The target is a globin domain-containing protein from Bacteroidota.

Target sequence: MTHHQINLIRSSWAKVNEMDVVAVGNLFYNKIFEMAPAARQMFKGSIAEQSRKVFSMLNYVISKLDKLEDIISEVEKLAKRHAGYGVKEEHYTVVGNALLWTLEKGLGEYWNEELKQAWTDCYSTLATAMINAAQPTANAA

Starting binder: SFFDFFSRDFLKPFLSFLGGFAIAFFSFLYALIRIENPDDDEEEDDKQFAKFVKVAKSGKSTVDEIVDAAMEFLDHFREKQ

Computed backbone of the complex, before any changes:
């Protein structure tokens, strides 16, 4: 990711932080439930509280985007030390699509192709690193 | 602190939904912890992470058992902060 893309993510996320967190969270979770209906029964507690916690988690992750290369390196070291984790991923696409859809609806007129590309690259980079770390590398194989 | 965001009420539905991706997510979280705390004993931290991975990777573990393992892992770092 470029410094420009990181700045785009941080500035657009700052606009999201000005919004009603519960309203934005409802967009996100309702999109997940549309794409993966079985998830509804997993979330019996307050969606408002789930939304606040996810929002706080994203705030933290976004604040660390300047360290993304170090994060990826550390994840790869963990995979080597633990011989890969053997993790199979089926829901990361649903989460990513719901995130992008929520940002588009929430940001409205501020959403454009450049922002879409920046957020897509960010999510794809993180998801790919986590999935690759969960599977054996050529050196581990 | 950041670890105060994680409760059983949050983790249970969150980890149920994530399924196998939960290990990847906690790997990412652990990487962030390592970067933020480079002076911590890596071997001890790795032992705690490996305990979680073993439980989460098992096809026999219930969601409650995976949540218990996640909370124990997070408590390890709460005690150090």
């Amino acid at each position: 990711m470029t410094h420009h893309q990181i700045n785009l993510i941080r500035s657009s996320w700052a606009k999201v932080n000005e919004m009603d967190v519960v309203a934005v969270g409802n967009l996100f979770y309702n999109k997940i439930f549309e794409m993966a209906p079985a998830a509804r029964q997993m979330f019996k507690g307050s969606i408002a509280e789930q939304s606040r916690k996810v929002f706080s988690m994203l705030n933290y992750v976004i604040s660390k985007l300047d360290k993304l290369e170090d994060i990826i390196s550390e994840v790869e070291k963990l995979a080597k030390r633990h011989a890969g984790y053997g993790v199979k991923e089926e829901h990361y696409t649903v989460v990513g699509n719901a995130l992008l859809w929520t940002l588009e609806k929430g940001l409205g007129e501020y959403w454009n192709e450049e922002l879409k590309q920046a957020w897509t690259d960010c999510y794809s980079t993180l998801a790919t690193a986590m999935i690759n770390a969960a599977q054996p590398t050529a050196n581990a194989a | 602190s950041f670890f105060d965001f994680f409760s059983r009420d949050f983790l249970k539905p969150f980890l149920s939904f994530l399924g196998g991706f939960a290990i990847a997510f906690f790997s990412f979280l652990y990487a962030l912890i390592r970067i933020e705390n480079p002076d911590d004993d890596e071997e001890e931290d790795d032992k705690q992470f490996a305990k979680f991975v073993k439980v989460a990777k098992s096809g026999k573990s219930t969601v409650d058992e995976i949540v218990d393992a996640a909370m124990e892992f997070l408590d390890h770092f709460r005690e150090k902060q």

All structures and outcomes below are computed predictions, and none has been checked by experiment.

The binder is first altered by F17N and F21Y. Its predicted grip on the target is thereby loosened. In the starting design, F17 on helix 1 sits among target I32, A39, M42, F43, H91 and V95, while F21 on helix 2 rests against E89, Y92 and M130. The mutant cannot be placed reliably. A small polar asparagine seems ill suited to such greasy surroundings, though either mutation could be responsible. The starting design remains the reference, the best design so far.

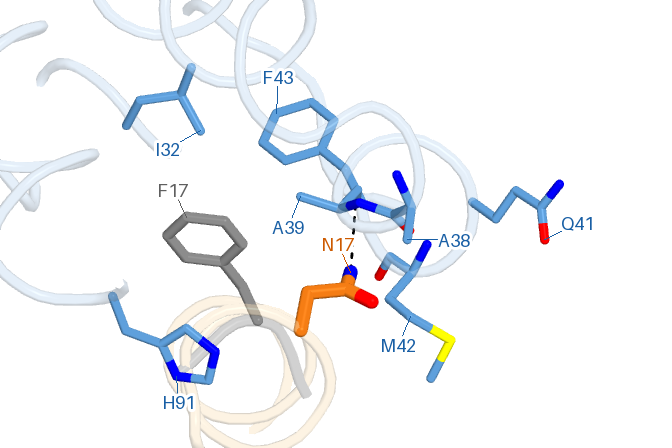
F17N near target I32, A39, M42, F43 and H91, with the old side chain gray, the new one orange and target residues blue. The close-ups each come from a single predicted structure, whose polar contacts are dashed; some don't hold up in repeat predictions, and the text doesn't count them.

Under F5I and A24G, predicted affinity goes up. In the binder's N-terminal loop, I5 keeps the backbone hydrogen bond to target K53 and the contact with S56, and adds packing against K53. On helix 2, A24 lay against target M130, whereas G24 only grazes it and Y92. The branched isoleucine may fit better along the lysine's hydrocarbon stem, or glycine may give the helix room. This mutant becomes the reference.

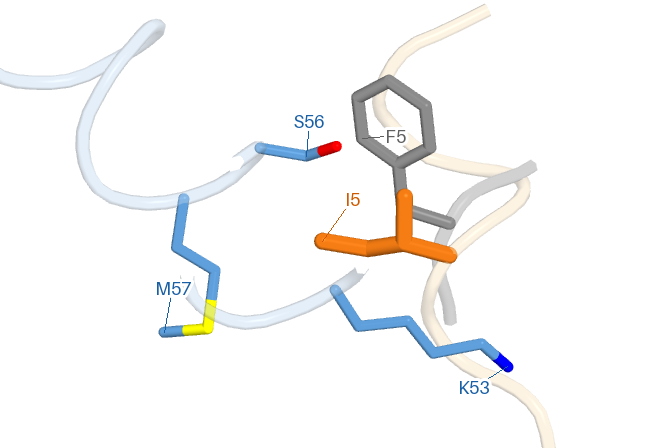
F5I beside target K53, S56 and M57.

Modelled binding, given G24I and S27L, drops sharply. Both small helix 2 residues lie just within reach of the target, G24 near Y92 and M130, and S27 near V75, L78 and A133. The mutant has no dependable bound structure, perhaps because this face cannot take both larger side chains. Neither mutation is kept.

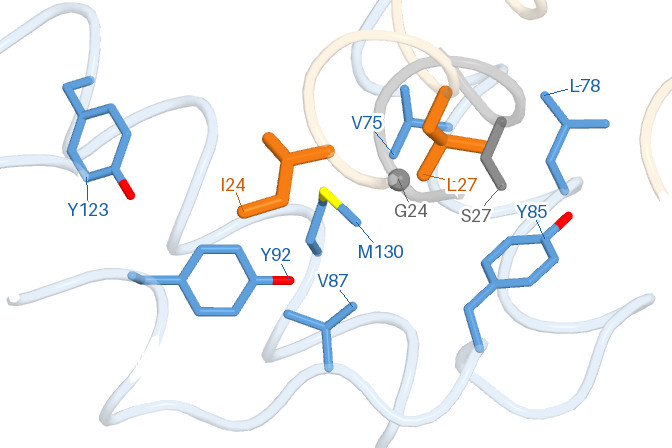
S27L and G24I with target V75, L78, Y85, Y92 and M130.

The binder is altered by F2W and F10W, and its computed grip weakens. W2 keeps target Y60 but loses M57. On helix 1, W10 meets the same target residues as F10, namely Q50, K53, V54 and M57, while binder F14 comes away from M57. The larger rings find no new partners and may displace their neighbours. The reference stands.

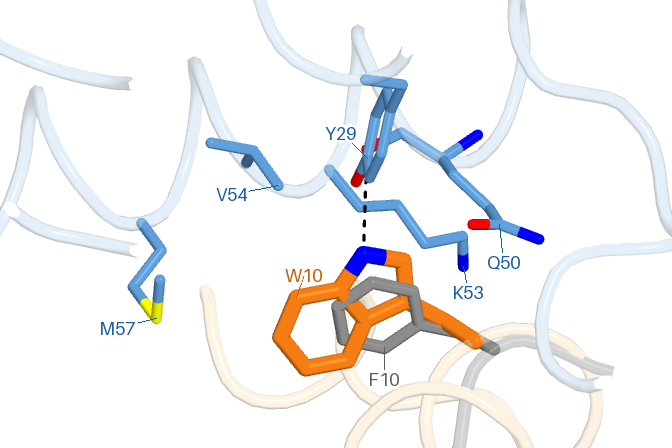
F10W among target Q50, K53, V54 and M57.

Under F10N and F21Y, expected affinity falls steeply. N10 retains only target K53, and the backbone hydrogen bonds from binder I5 to K53 and from D9 to Q50 disappear. Y21 stays on target Y92 but trades V95 and M130 for V87 and H91. The F10 ring plausibly steadies the stretch around it, although the tyrosine may share the blame. Both mutations are dropped.

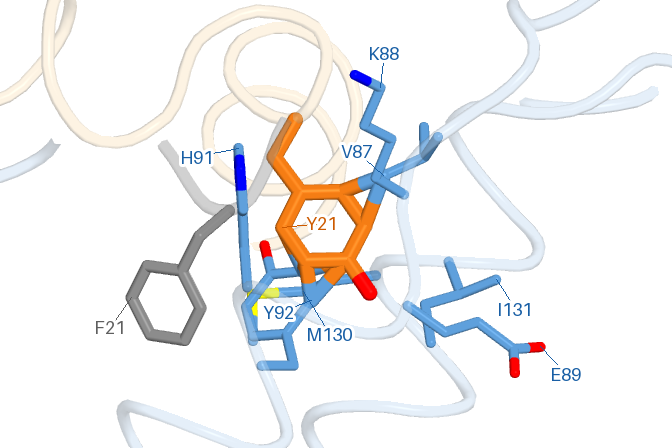
F21Y near target V87, H91, Y92 and M130.

Predicted binding, given F17E, D46N, A56I and K57L, drops. E17 still reaches target A39 and M42 but leaves I32 and F43, and a carboxylate is probably costly on this nonpolar patch. On helix 3, N46 cannot make the salt bridge that D46 formed with target R81, and L57 stays on Y85 but gives up a hydrogen bond to the G84 backbone. I56 loses alanine's faint contact with Y85. These losses cannot be weighed separately, and the reference is unchanged.

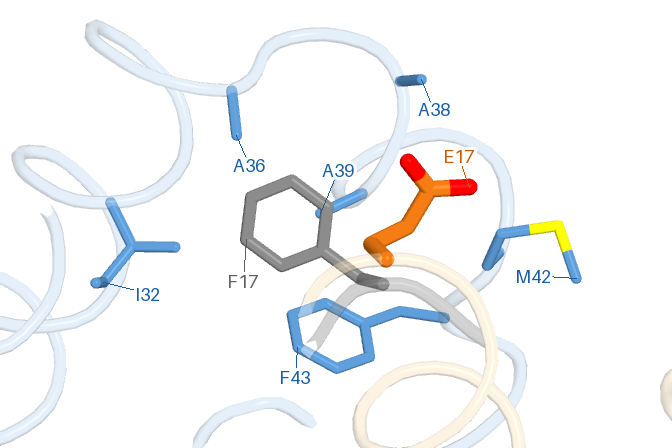
F17E with target I32, A38, A39, M42 and F43.

The binder is altered by L18I and F28L. Its modelled grip stays much as it was. I18 on helix 1 loses target V95, and L28 on helix 2 keeps L126 while exchanging V61 and I71 for M130. Elsewhere, binder F2, F10 and F14 leave target M57, F6 moves onto it, and F21 and F25 gain I131 and M130, respectively. The hydrophobic packing seems to rearrange without net benefit, and the reference stays.

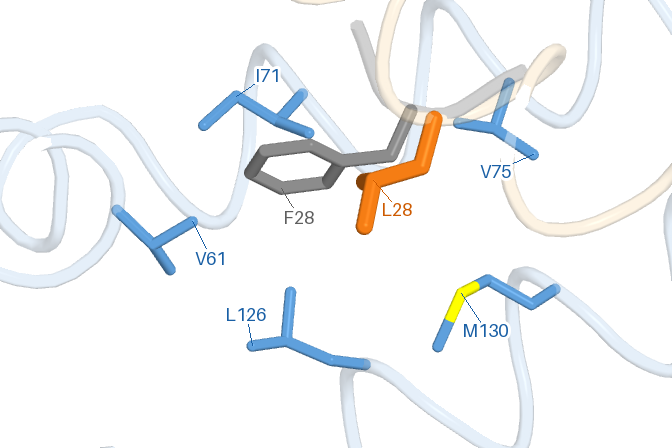
F28L among target V61, I71, L126 and M130.

Under I5D and F10S, predicted affinity goes down heavily. The mutations put an acid and a small polar group where I5 and F10 covered target Q50, K53, V54, S56 and M57. No trustworthy complex emerges. Aspartate could in principle pair with K53, but lost nonpolar cover probably matters more. The mutant is set aside.

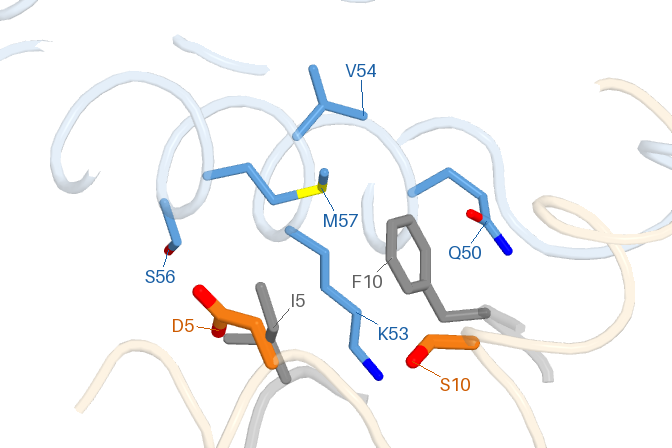
F10S and I5D laid onto the earlier design's pose, near target Q50, K53, V54, S56 and M57.

Computed binding, given I35V and E79A, rises. Near the end of helix 2, the shorter V35 keeps target D70 and I71 and swaps E74 for K67. Position 79 on helix 4 has no lasting target contact before or after. Binder F6, F17 and F21 gain target M57, H91 and I131, respectively, while F2 and F10 lose M57 and L32 loses K64. These mixed shifts do not clearly explain the gain. This mutant is the new reference.

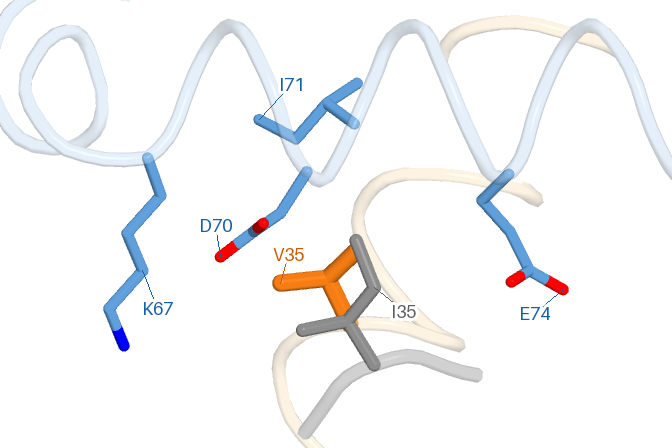
I35V beside target K67, D70, I71 and E74.

The binder is altered by G20L and G24I, which loosens its predicted grip. L20, in the loop before helix 2, only brushes target V87, as glycine did. I24 does make new packing, against V87, Y92 and M130, but binder F17 loses M42 and F43, and D4 loses its backbone hydrogen bond to K53. Added bulk here may lever better contacts apart. Both glycines are retained.

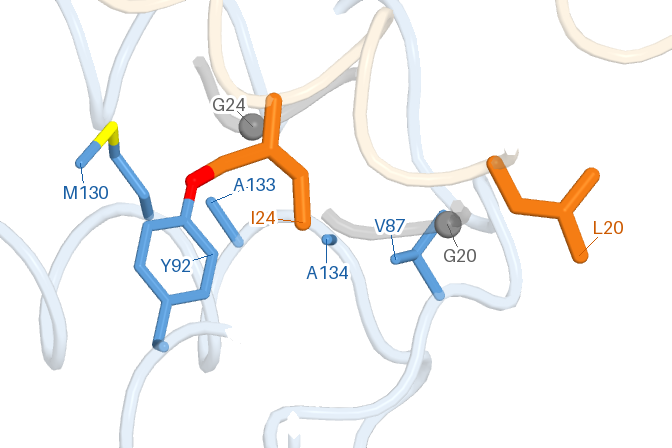
G24I and G20L near target V87, Y92, M130 and A134.

Under F14L and F21G, modelled affinity goes up. L14 gives up target M57 and lies just within reach of F43. G21 sheds the ring's packing on Y92, M130 and I131, but its backbone now hydrogen-bonds to Y92. Binder L18 also settles on Y92, and L32 gains K64 and I71. Removing bulk may let the binder sit closer, though neither mutation is tested alone. Both pass into the reference.

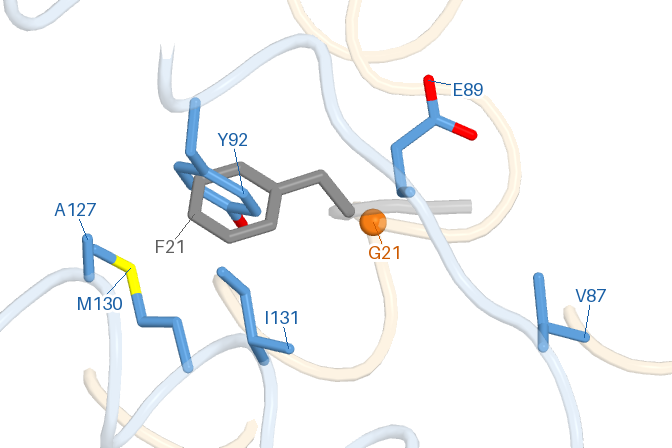
F21G with target Y92, M130 and I131.

Expected binding, given F17Y, F25R, E36L and A50W, drops severely, and the mutant has no reliable placement. Y17 adds a hydroxyl to a ring enclosed by target residues including I32, F43 and V95. R25 brings charge where F25 lay on M57 and M130. L36 removes the salt bridges to target K64 and K67, and W50 adds bulk close to H82. Any of these could do harm, and none is carried forward.

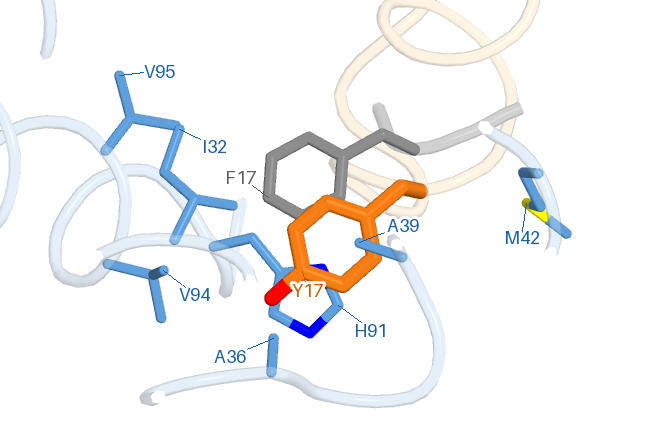
F17Y among target I32, A39, M42, H91, V94 and V95.

The binder is altered by I23P, S27T, D40L and V53L. Its predicted grip is thereby tightened. Where S27 only grazed target V75, L78 and A133, T27 packs against them, suggesting that an extra methyl group fills a small gap. P23, early in helix 2, lets go of target Y85, and L53 on helix 3 moves from Y85 to H82. Loop position 40 stays off the target. Threonine offers the clearest explanation, but credit belongs to the set, which enters the reference.

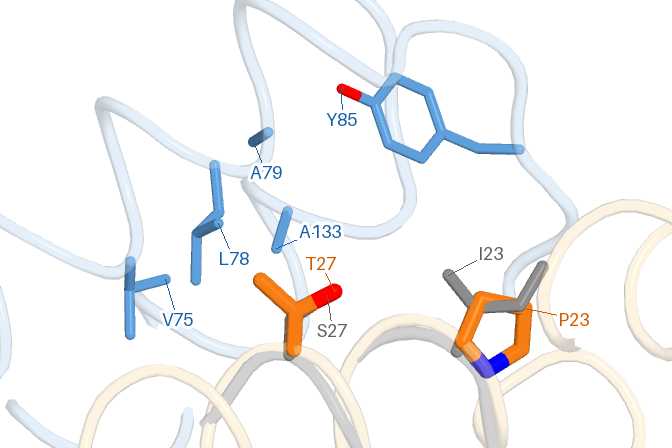
S27T and I23P near target V75, L78, Y85 and A133.

Under F6V and T27V, computed affinity goes down sharply. In the N-terminal loop, V6 scarcely reaches target M57, which F6 covered, and binder F25 loses M57 too. V27 keeps target V75 and L78 but trades A133 for Y85. Since valine is about the size of threonine, the uncovered methionine is a likely cause, though the lost hydroxyl may also count. The reference holds.

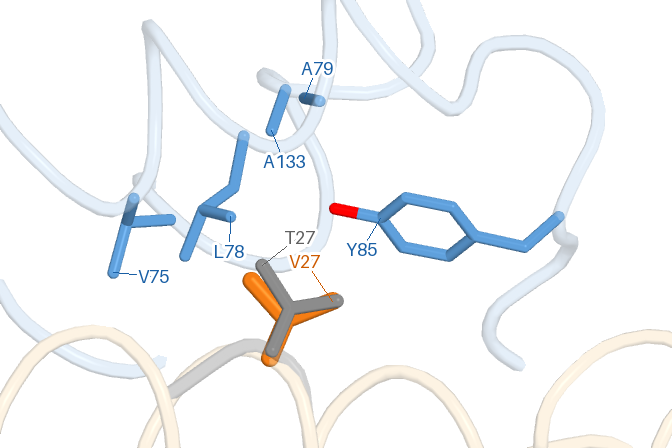
T27V with target V75, L78, Y85 and A133.

Modelled binding, given F28L and E42F, drops. L28 keeps target L126 and M130 and gains V75, but again leaves V61 and I71. On helix 3, F42 makes no steady contact, so the salt bridge to target R81 goes, along with a possible repulsion from E74. F28L was tolerated alongside L18I, which points toward E42F, although the reference has changed since then. Neither mutation is adopted.

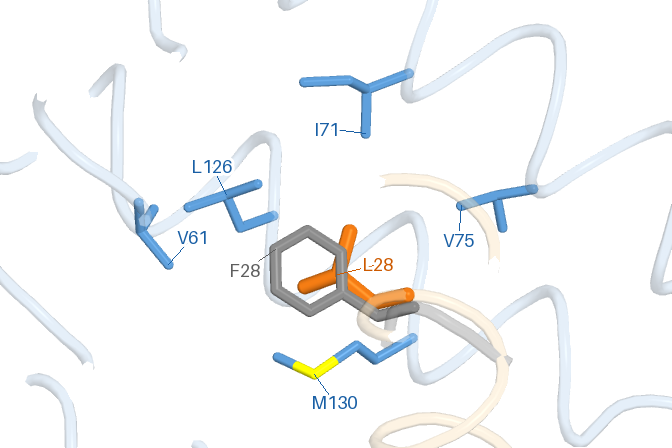
F28L near target V61, I71, V75, L126 and M130.

The binder is altered by F10L and R34F, and its predicted grip is greatly loosened. L10 keeps target K53 but loses Q50 and V54, so hydrophobicity alone seems insufficient here. F34 on helix 2 still lies against target E74 but cannot form arginine's salt bridge. New polar links from binder S7 and D9 to K53 apparently do not compensate. The reference is kept.

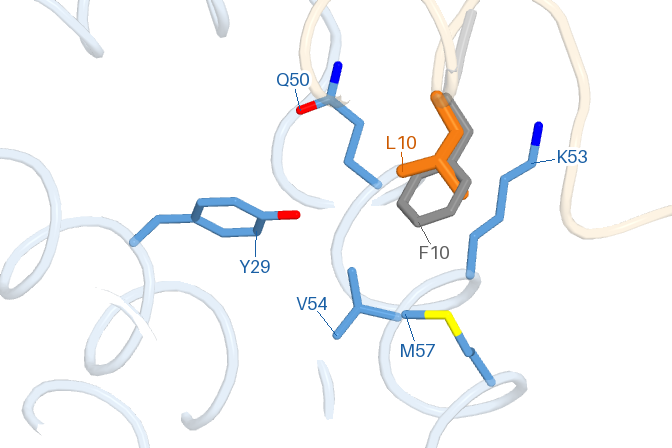
F10L among target Q50, K53, V54 and M57.

Under F17S and E42D, expected affinity falls a long way. S17 only skims target I32, A39, H91 and V95, leaving the site of the phenyl ring largely empty. D42 keeps the negative charge but no longer engages target R81, perhaps because it is too short. Both losses could contribute, and the mutant is discarded.

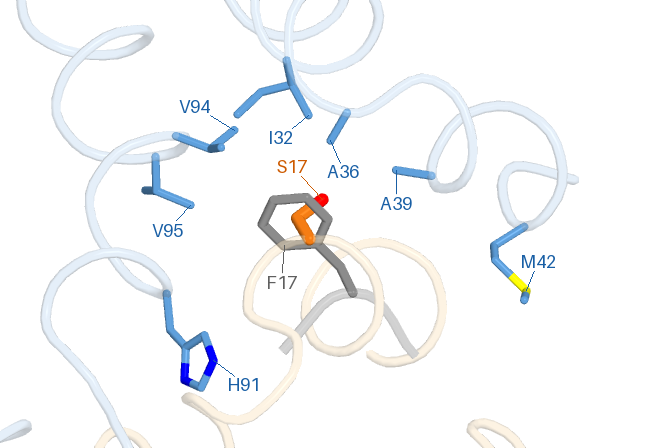
F17S with target I32, A39, M42, H91 and V95.

Predicted binding, given A31L and R34V, drops markedly. On helix 2, L31 meets only target E74 and V75, which alanine already reached, while binder T27 is lost from V75, a possible sign of crowding. V34 leaves the target and forfeits the E74 salt bridge. The reference is unchanged.

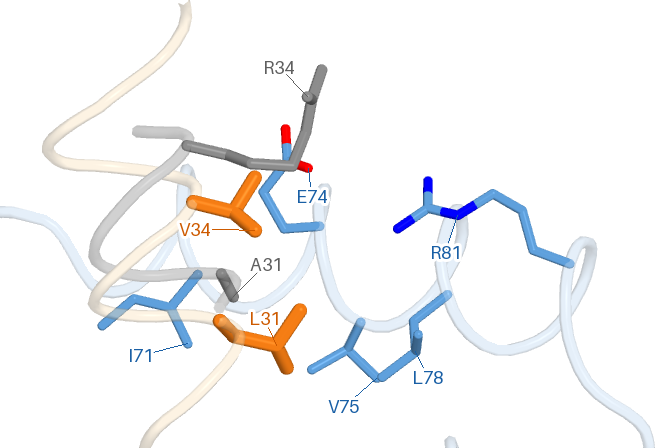
A31L and R34V near target E74, V75, L78 and R81.

The best design overall carries F5I, F14L, F21G, I23P, A24G, S27T, I35V, D40L, V53L and E79A. It is predicted to bind far better than the start, with a confidently modelled interface.

Final binder: SFFDIFSRDFLKPLLSFLGGGAPGFFTFLYALIRVENPDLDEEEDDKQFAKFLKVAKSGKSTVDEIVDAAMEFLDHFRAKQ

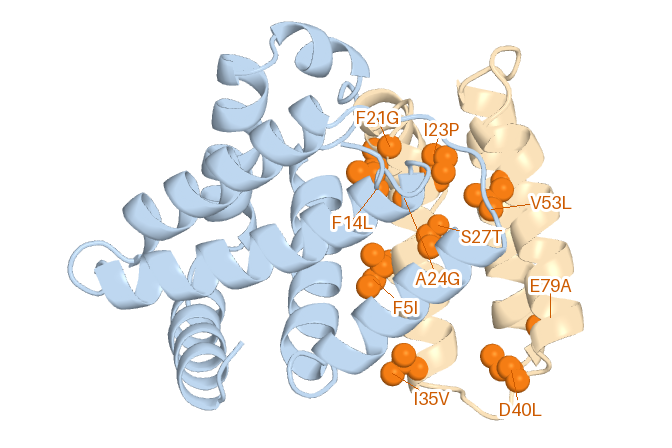
The whole final complex, with the target pale blue, the binder pale orange and side chains that differ from the start as orange spheres.

Because every mutant combines mutations, preferences at single positions are inferences. The predictions most consistently favor phenylalanine at binder position 17, among target I32, A39, M42, F43, H91, V94 and V95, and at position 10, against Q50, K53 and V54. Every mutant replacing either is predicted to bind less well, whether the replacement is polar, aliphatic or another aromatic. They also favor nonpolar cover on target M57 from binder I5, F6 and F25. Binder F28 reaches target V61, I71, L126 and M130, though leucine can be tolerated there.

Around these anchors, the predictions favor small residues: glycine at binder positions 20, 21 and 24, threonine at 27, alanine at 31 and valine at 35. At the edges they favor matched charges, with binder R34 against target E74, E36 against K64 and K67, and E42 and D46 against R81. The changes to avoid are polar groups at the hydrophobic anchors, loss of these salt bridges, and large side chains where helix 2 runs close to the target, even when they add contacts of their own.